The target was a bacterial phage endoprotease: MTRDETINFLRREQQIDDMKAVMSTPEGRRFIWRQLGEAGVFRPSFVAGSPDTTSFNEGSRNCGLLLLAEIMSEAPENFLIMQKEAIENERRNKKETDRNIGRGDFDN

The starting binder was a nanobody, numbered sequentially along its chain: QVQLQESGGGLVQAGDSLRLSCTTSGSTSGIYLLGWFRQAPGEEREFGASITDNGRTEYADSVKGRFTISRDNAKNTVYLQMNSLKAEDTAVYYCAAFLLRGSLSAEFVWYWGQGTQVTVSS

Folding the sequences together gives this model.
């Protein structure tokens, strides 16, 4: 292995270790999940009548898909956990919102 | 729309080897990752090993060096070679496929096999 190949190998190993560290904590998983959502990974890019907006959304979503691919390549062990946590958090947030609306709790 | 069928489980002695197989069928375009998870009684399903469409592999620390994931694309089959088996490897082993669907219905979809029991006696 050449010197350049050794340096690239070590850099790659650091990148993998960083992704594993981020994915190993609930805080890191919530952060990553939010980034995927903001990039548009969970929604269509298409906007009827606006090809420029559609193209922009496709670019943003592609960045999120590259992040997703990196997660699945480097730290797949915690992806299922992240997904389950996100579903539960969404269920909890919806329940909280429904309770506030349904109780007429508008004194906030 | 992806079907996964595991085989190769069984009862073995500690120190033995066992090879699991998983055949994939159905609408397999878009599979990004194939892998093996396992679930011991009373525990949550945990990651074991994975292989991506470009051949990159990952392993849980508890099996690294002992387990090897591989695939044969001509046979639509992924394998888990399990060496130096230990009692703590006793679990139901599930084959898993992770897919990303197209931009109009962007969904993360996990497909699971029925599982195959691996029991390691001391």
């Amino acid at each position: 292995m050449t010197r350049d190949e050794t340096i690239n190998f070590l850099r790659r190993e650091q990148q993998i270790d960083d992704m594993k560290a981020v994915m190993s904590t609930p805080e890191g998983r919530r952060f990553i999940w939010r980034q995927l959502g903001e990039a548009g990974v969970f929604r269509p890019s298409f906007v009827a009548g606006s090809p420029d907006t559609t193209s922009f959304n496709e670019g943003s979503r592609n960045c999120g898909l590259l992040l997703l691919a990196e997660i699945m390549s480097e730290a797949p062990e915690n992806f299922l956990i992240m997904q389950k946590e996100a579903i539960e958090n969404e269920r909890r947030n919806k329940k909280e919102t429904d309770r506030n609306i349904g109780r007429g709790d508008f004194d906030n | 729309q992806v079907q996964l069928q595991e085989s190769g489980g069984g009862l073995v002695q500690a120190g033995d080897s066992l090879r699991l197989s998983c055949t994939t069928s159905g609408s397999t375009s878009g599979i990004y990752l194939l892998g093996w998870f396992r679930q011991a009684p009373g525990e949550e399903r945990e990651f074991g090993a994975s292989i991506t469409d470009n051949g990159r592999t990952e392993y849980a620390d508890s099996v690294k060096g002992r387990f090897t994931i591989s695939r044969d694309n001509a046979k639509n089959t992924v394998y888990l070679q399990m060496n130096s088996l230990k009692a703590e490897d006793t679990a139901v082993y599930y084959c898993a496929a992770f897919l990303l669907r197209g931009s109009l219905s962007a969904e993360f979809v996990w497909y699971w096999g029925q599982g195959t029991q691996v029991t390691v006696s001391s």

All structures and outcomes here were computed, so every statement about binding rests on a prediction rather than a measurement.

The first round put glutamate in place of Trp110 in the nanobody's CDR3, a mutation predicted to destabilize the complex. The tryptophan had rested on the target's Met72 and Phe79 and hydrogen-bonded to Gln83. The variant could not be placed reliably on the target, probably because a small, charged side chain is a poor substitute for an indole against nonpolar residues. The starting design remained the baseline, the best so far and the parent of the next variant.

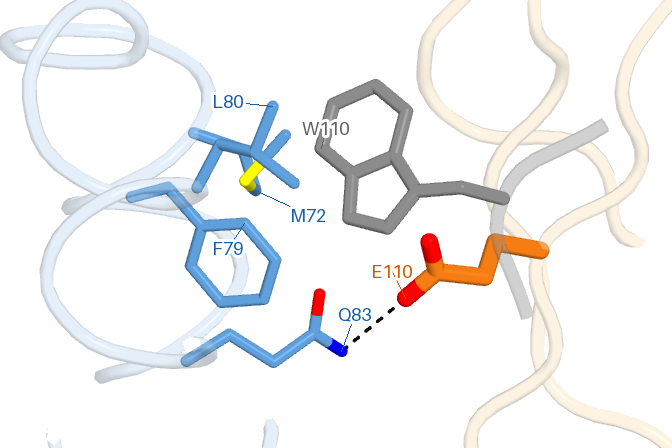
Glutamate in place of Trp110 near the target's Met72, Phe79, Leu80 and Gln83, with the old side chain gray, the new one orange and target residues blue. The close-ups each come from a single predicted structure, whose polar contacts are dashed; the description keeps to bonds found in a majority of the models.

Valine in place of Leu100 and tryptophan in place of Ser103, both in CDR3, were together expected to hurt. Leu100 had touched the target's Leu68, while Ser103 only grazed Arg61 and the stretch from Arg43 to Ser45. No dependable binding mode emerged. The shorter valine may have lost reach, or the tryptophan may have lacked room.

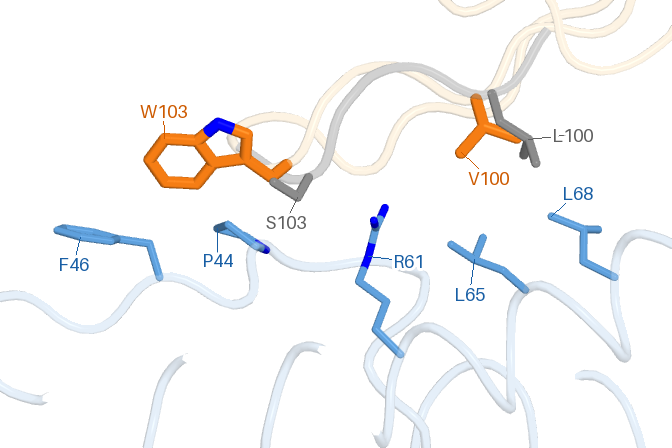
Valine in place of Leu100 and tryptophan in place of Ser103, with the target's Pro44, Phe46, Arg61, Leu65 and Leu68.

With isoleucine in place of Arg56 in CDR2 and proline in place of Phe108 in CDR3, the nanobody was predicted to bind more weakly. Arg56 had sat near the like charge of the target's Arg12, but it also lay against Ile16 and Ser73 and bonded to the Ser73 backbone. Phe108 had occupied a hydrophobic patch formed by the target's Trp33, Val41, Phe42, Leu68 and Phe79. The variant's position was uncertain, and losing either the hydrogen bond or the ring could have outweighed any relief from repulsion.

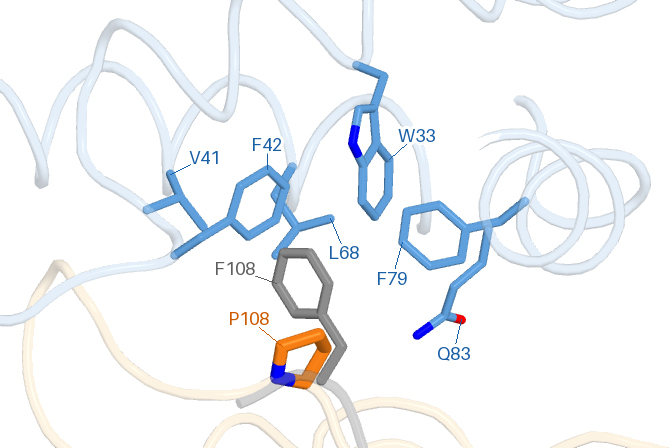
Proline in place of Phe108, laid onto the earlier pose, with the target's Trp33, Val41, Phe42, Leu68, Phe79 and Gln83.

The next round combined leucine in place of Phe98 with valine in place of Phe108, and was predicted to destabilize the complex. Phe98, also in CDR3, had covered the target's Leu68, Met72 and Phe79, adjoining the patch under Phe108. Both replacements were hydrophobic, yet the model gave no clear placement, suggesting that size or shape mattered too.

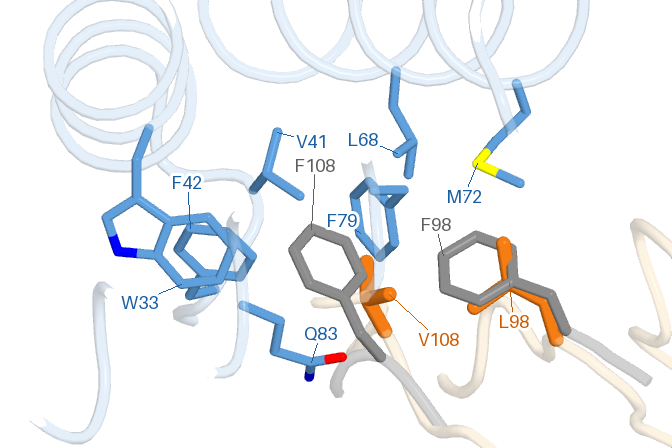
Leucine in place of Phe98 and valine in place of Phe108, with the target's Trp33, Val41, Phe42, Leu68, Met72 and Phe79.

Leucine in place of Phe98, now on its own, was also expected to hurt. This single mutation was enough to leave the binding mode unresolved. A branched side chain apparently could not reproduce the fit of the flat ring against the target's Leu68, Met72 and Phe79.

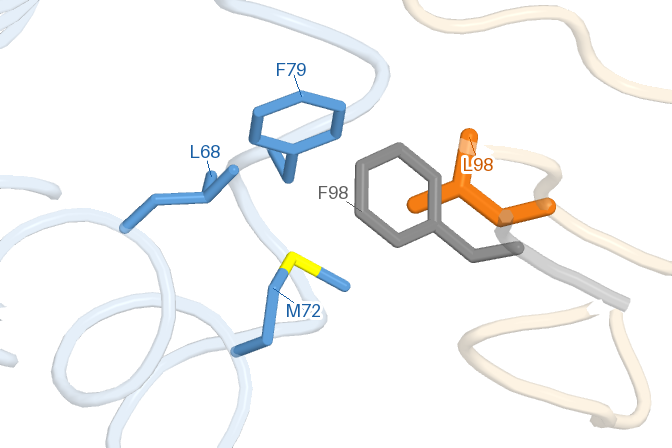
Leucine in place of Phe98, with the target's Leu68, Met72 and Phe79.

Glutamate in place of Ser103 was predicted to make the nanobody bind much more tightly. Where the serine had only brushed the target, Glu103 made a backbone hydrogen bond to Arg61, and the nanobody's Phe108 picked up the target's Gln83. An acid near an arginine suggests a salt bridge, but none appeared. The loop may simply have settled better, though the contacts did not fully explain so large a gain. This variant became the baseline.

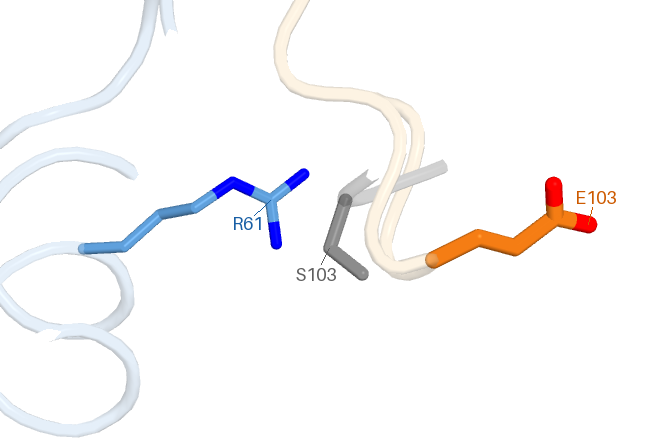
Glutamate in place of Ser103, with the target's Arg61.

Glycine in place of Glu103, together with glycine in place of Ala106, was predicted to stabilize the complex further. Position 103 no longer held a steady contact. Ala106 had leaned on the target's Phe42, Arg43 and Pro44, whereas Gly106 bonded through its backbone to Arg61, as did the nanobody's Leu104. Elsewhere, the nanobody's Tyr32 took up the target's Leu68 as Phe98 and Leu100 left it, Phe108 lost Trp33, and the nanobody's Glu58 reached Glu74. Glycine permits unusual backbone angles, which plausibly let CDR3 turn its main chain toward the arginine. Both glycines entered the baseline, and neither could be credited alone.

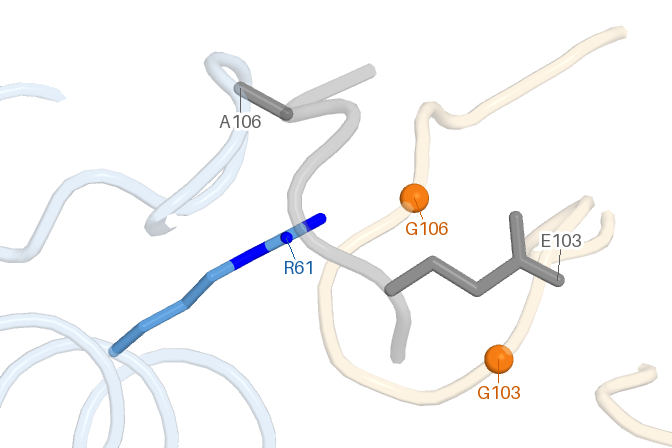
Glycine in place of both Glu103 and Ala106, with the old binder laid onto the new pose beside the target's Arg61.

Tyrosine in place of Phe98 and isoleucine in place of Phe108 were expected to hurt badly. In the new baseline, Phe98 lay on the target's Met72 and Phe79, and Phe108 on Val41, Phe42, Leu65 and Leu68. The variant found no convincing position. A hydroxyl on a nonpolar surface and the loss of a ring were both plausible causes.

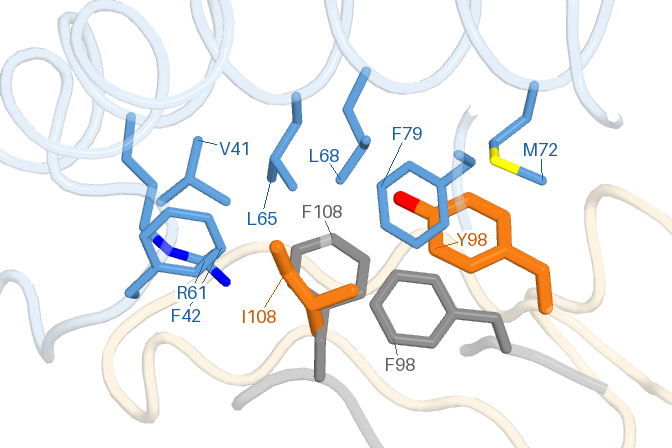
Tyrosine in place of Phe98 and isoleucine in place of Phe108, with the target's Val41, Phe42, Leu65, Leu68, Met72 and Phe79.

In CDR2, tyrosine in place of Thr52 with glutamine in place of Glu58 was predicted to destabilize the complex severely. Thr52 had touched the target's Ser73, and the nanobody's Glu58 had formed a salt bridge with Lys20 while lying against Glu74 and Pro76. A large ring may have crowded the helix at Ser73, but with no trustworthy placement the two effects could not be separated.

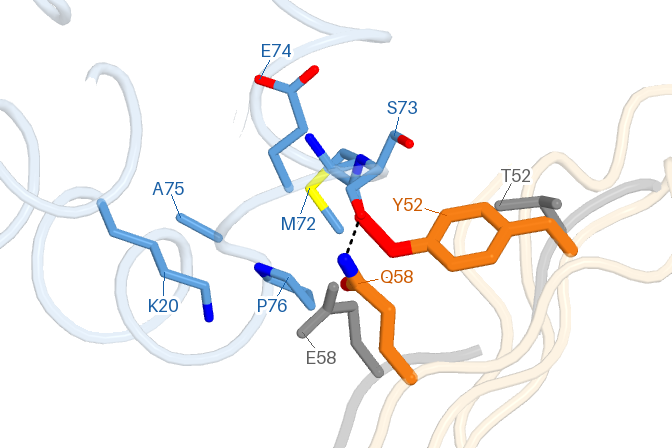
Tyrosine in place of Thr52 and glutamine in place of the nanobody's Glu58, with the target's Lys20, Ser73, Glu74 and Pro76.

A variant with glycine in place of Tyr32 in CDR1 and valine in place of Phe108 was predicted to bind far more weakly. Tyr32 had spanned the target's Leu65, Leu68 and Ala69, sharing the leucines with Phe108. Removing both rings presumably stripped much of the cover from that helix face, and the model could not settle on a complex.

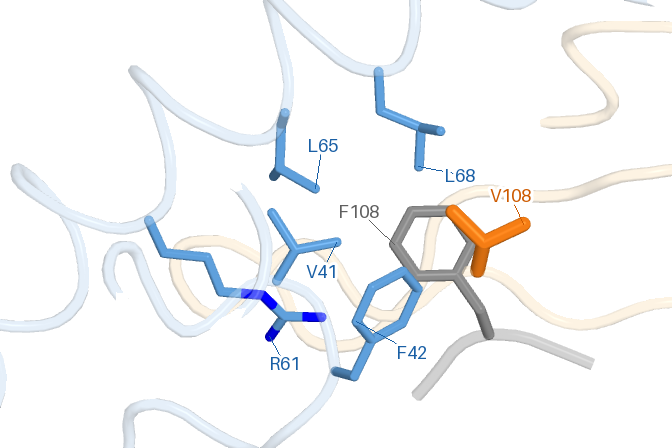
Valine in place of Phe108, laid onto the earlier pose, with the target's Val41, Phe42, Leu65 and Leu68.

Isoleucine in place of Thr52 and glutamate in place of Ser105 in CDR3 left predicted binding essentially unchanged. Ile52 touched the target's Ser73 as the threonine had. Glu105 gave up the serine's backbone bond to Arg61 and sat near the target's own Glu58, a like charge, while the nanobody's framework Trp112 gained Leu80. Small gains and losses may have cancelled, and neither mutation was kept.

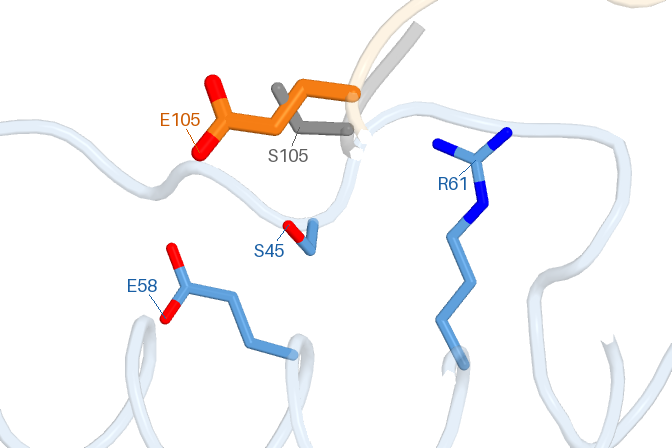
Glutamate in place of Ser105, with the target's Ser45, Glu58 and Arg61.

Next came phenylalanine in place of Tyr32 and alanine in place of the nanobody's Glu58, a pair expected to hurt considerably. Phe32 made no lasting contact where the tyrosine had covered the target's Leu65, Leu68 and Ala69. Ala58 kept Pro76 but lost Lys20 and Glu74. The nanobody's Arg56 and Ser105 also lost their hydrogen bonds, and Phe108 left the target's Phe42. New packing by the nanobody's Phe98, Trp110 and Trp112 evidently did not compensate for this broad loosening.

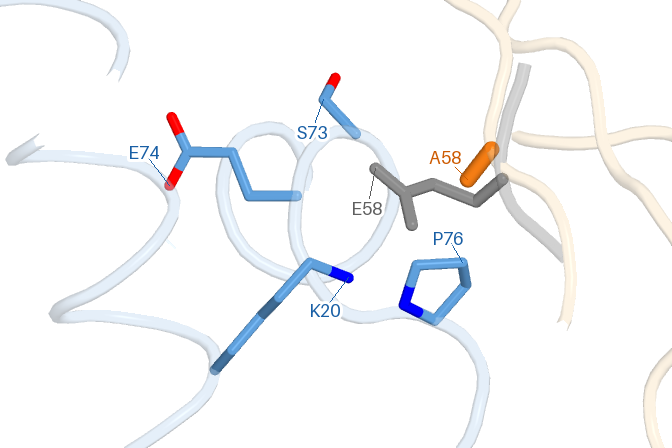
Alanine in place of the nanobody's Glu58, with the target's Lys20, Ser73, Glu74 and Pro76.

Asparagine in place of Tyr32 with leucine in place of Phe108 was predicted to destabilize the complex greatly. The nanobody's position again became uncertain. A small amide and an aliphatic side chain probably could not replace the rings that had met over the target's Leu65 and Leu68.

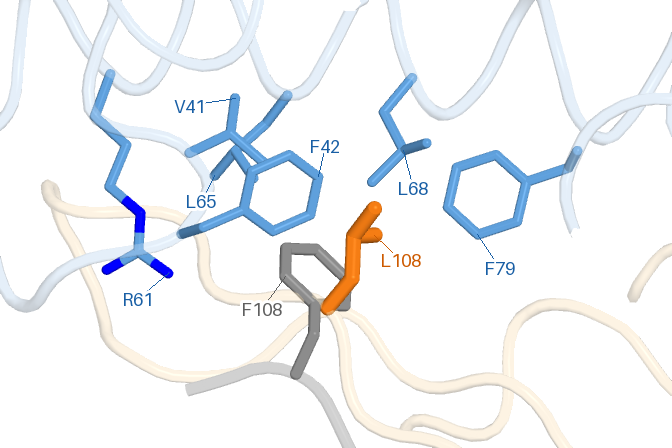
Leucine in place of Phe108, laid onto the earlier pose, with the target's Val41, Phe42, Leu65, Leu68 and Phe79.

Much weaker binding was predicted for threonine in place of Ser105 combined with histidine in place of Phe108. Thr105 only skimmed the target's Arg61, and His108 held no stable contact with the patch around Val41 and Phe42. The nanobody shifted: Tyr32 left the target's Leu68 for Met72 and a bond to the Ala69 backbone, while Phe98 reached Leu68. Imidazole may be too polar for that patch, although the lost backbone bond at 105 could have contributed.

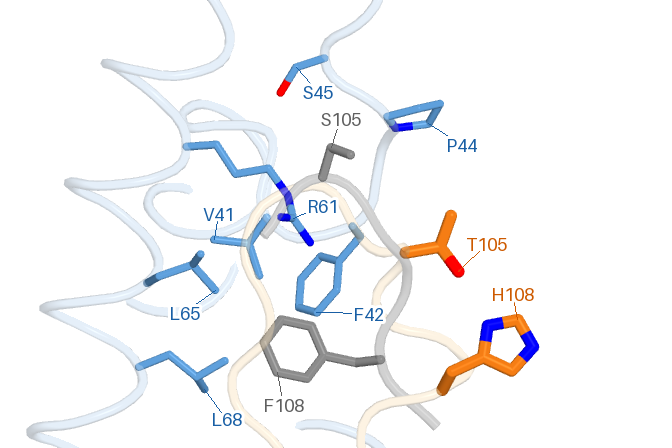
Threonine in place of Ser105 and histidine in place of Phe108, with the target's Val41, Phe42, Arg61, Leu65 and Leu68.

Leucine in place of Thr52 and asparagine in place of the nanobody's Glu58 were expected to help. Leu52 stayed against the target's Ser73. Asn58 gave up the Lys20 salt bridge and the Glu74 contact, but kept Pro76 and hydrogen-bonded to the Ser73 backbone. The salt bridge thus appeared dispensable, and a short neutral amide may have suited a site flanked by the target's Glu74 and Glu77. The pair joined the baseline, with their separate contributions unknown.

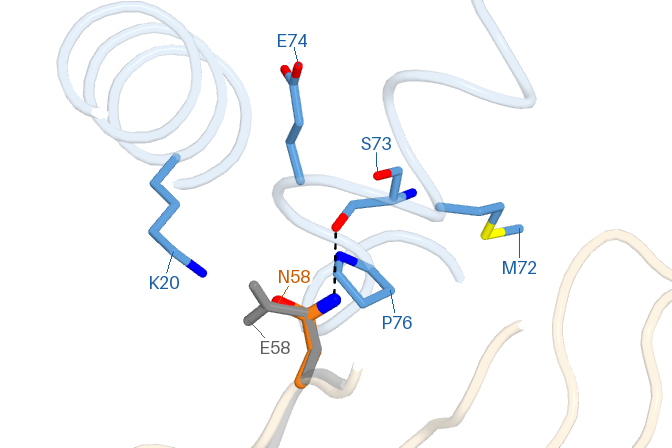
Asparagine in place of the nanobody's Glu58, with the target's Lys20, Ser73, Glu74 and Pro76.

Valine in place of Leu33 in CDR1 and methionine in place of Trp110 were predicted to destabilize the complex markedly. Val33 still touched the target's Met72, but Met110 kept only Phe79, losing Leu80 and the hydrogen bond to Gln83. The nanobody's Tyr32, Arg56 and Phe98 lost packing on Leu68, Ser73 and Phe79 respectively, despite new contacts with the target's Ser73, Lys84 and Ile16 from Tyr32, Glu44 and Arg56. The missing indole seemed the likelier cause, in keeping with the first round.

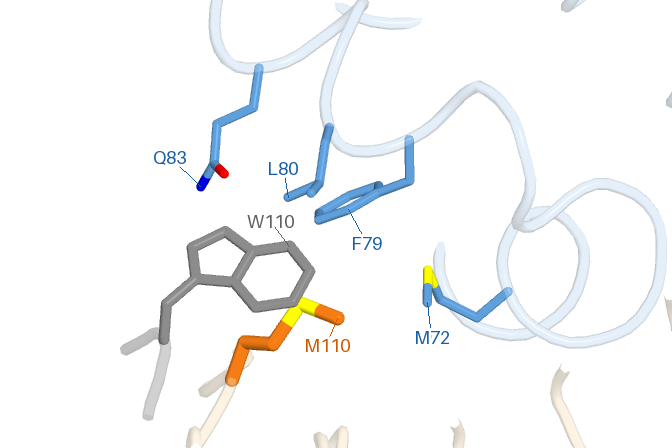
Methionine in place of Trp110, with the target's Met72, Phe79, Leu80 and Gln83.

The best design therefore carried leucine in place of Thr52, asparagine in place of Glu58, and glycine in place of both Ser103 and Ala106. It was predicted to bind much more tightly than the start, with moderate confidence in the modelled interface: QVQLQESGGGLVQAGDSLRLSCTTSGSTSGIYLLGWFRQAPGEEREFGASILDNGRTNYADSVKGRFTISRDNAKNTVYLQMNSLKAEDTAVYYCAAFLLRGGLSGEFVWYWGQGTQVTVSS

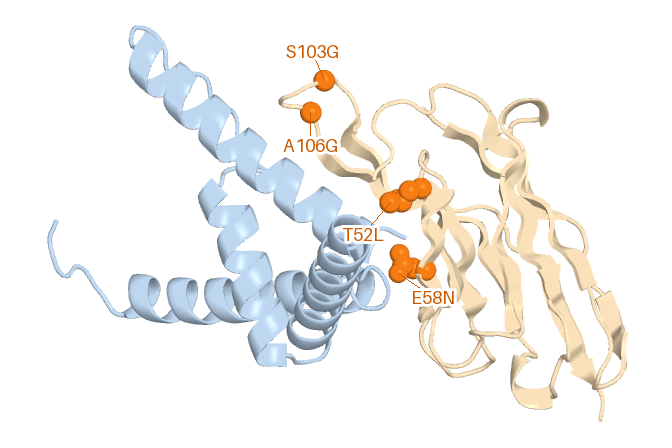
The whole final complex, with the target pale blue, the nanobody pale orange and the side chains that differ from the start as orange spheres.

The predictions favored an aromatic core on this target: the nanobody's Phe98 on the target's Met72 and Phe79, Trp110 on Phe79 and Leu80 with a hydrogen bond to Gln83, Phe108 on Val41, Phe42, Leu65 and Leu68, and Tyr32 on Leu68 and Ala69. Every variant that altered one of these was expected to hurt, although only 98 and 110 were changed alone. Smaller, more polar or charged replacements there looked best avoided, and even exchanges between phenylalanine and tyrosine appeared only in variants predicted to bind more weakly.

The predicted gains came at the rim. They favored a flexible CDR3 tip, with glycines at 103 and 106 and backbone bonds from 104 and 106 to the target's Arg61. In CDR2 they favored a medium aliphatic side chain at 52 paired with asparagine at 58, which joined Arg56 in bonding to the target's Ser73 backbone. Bulky aromatics at 52 or 103 looked unpromising, though each was tried only alongside another mutation.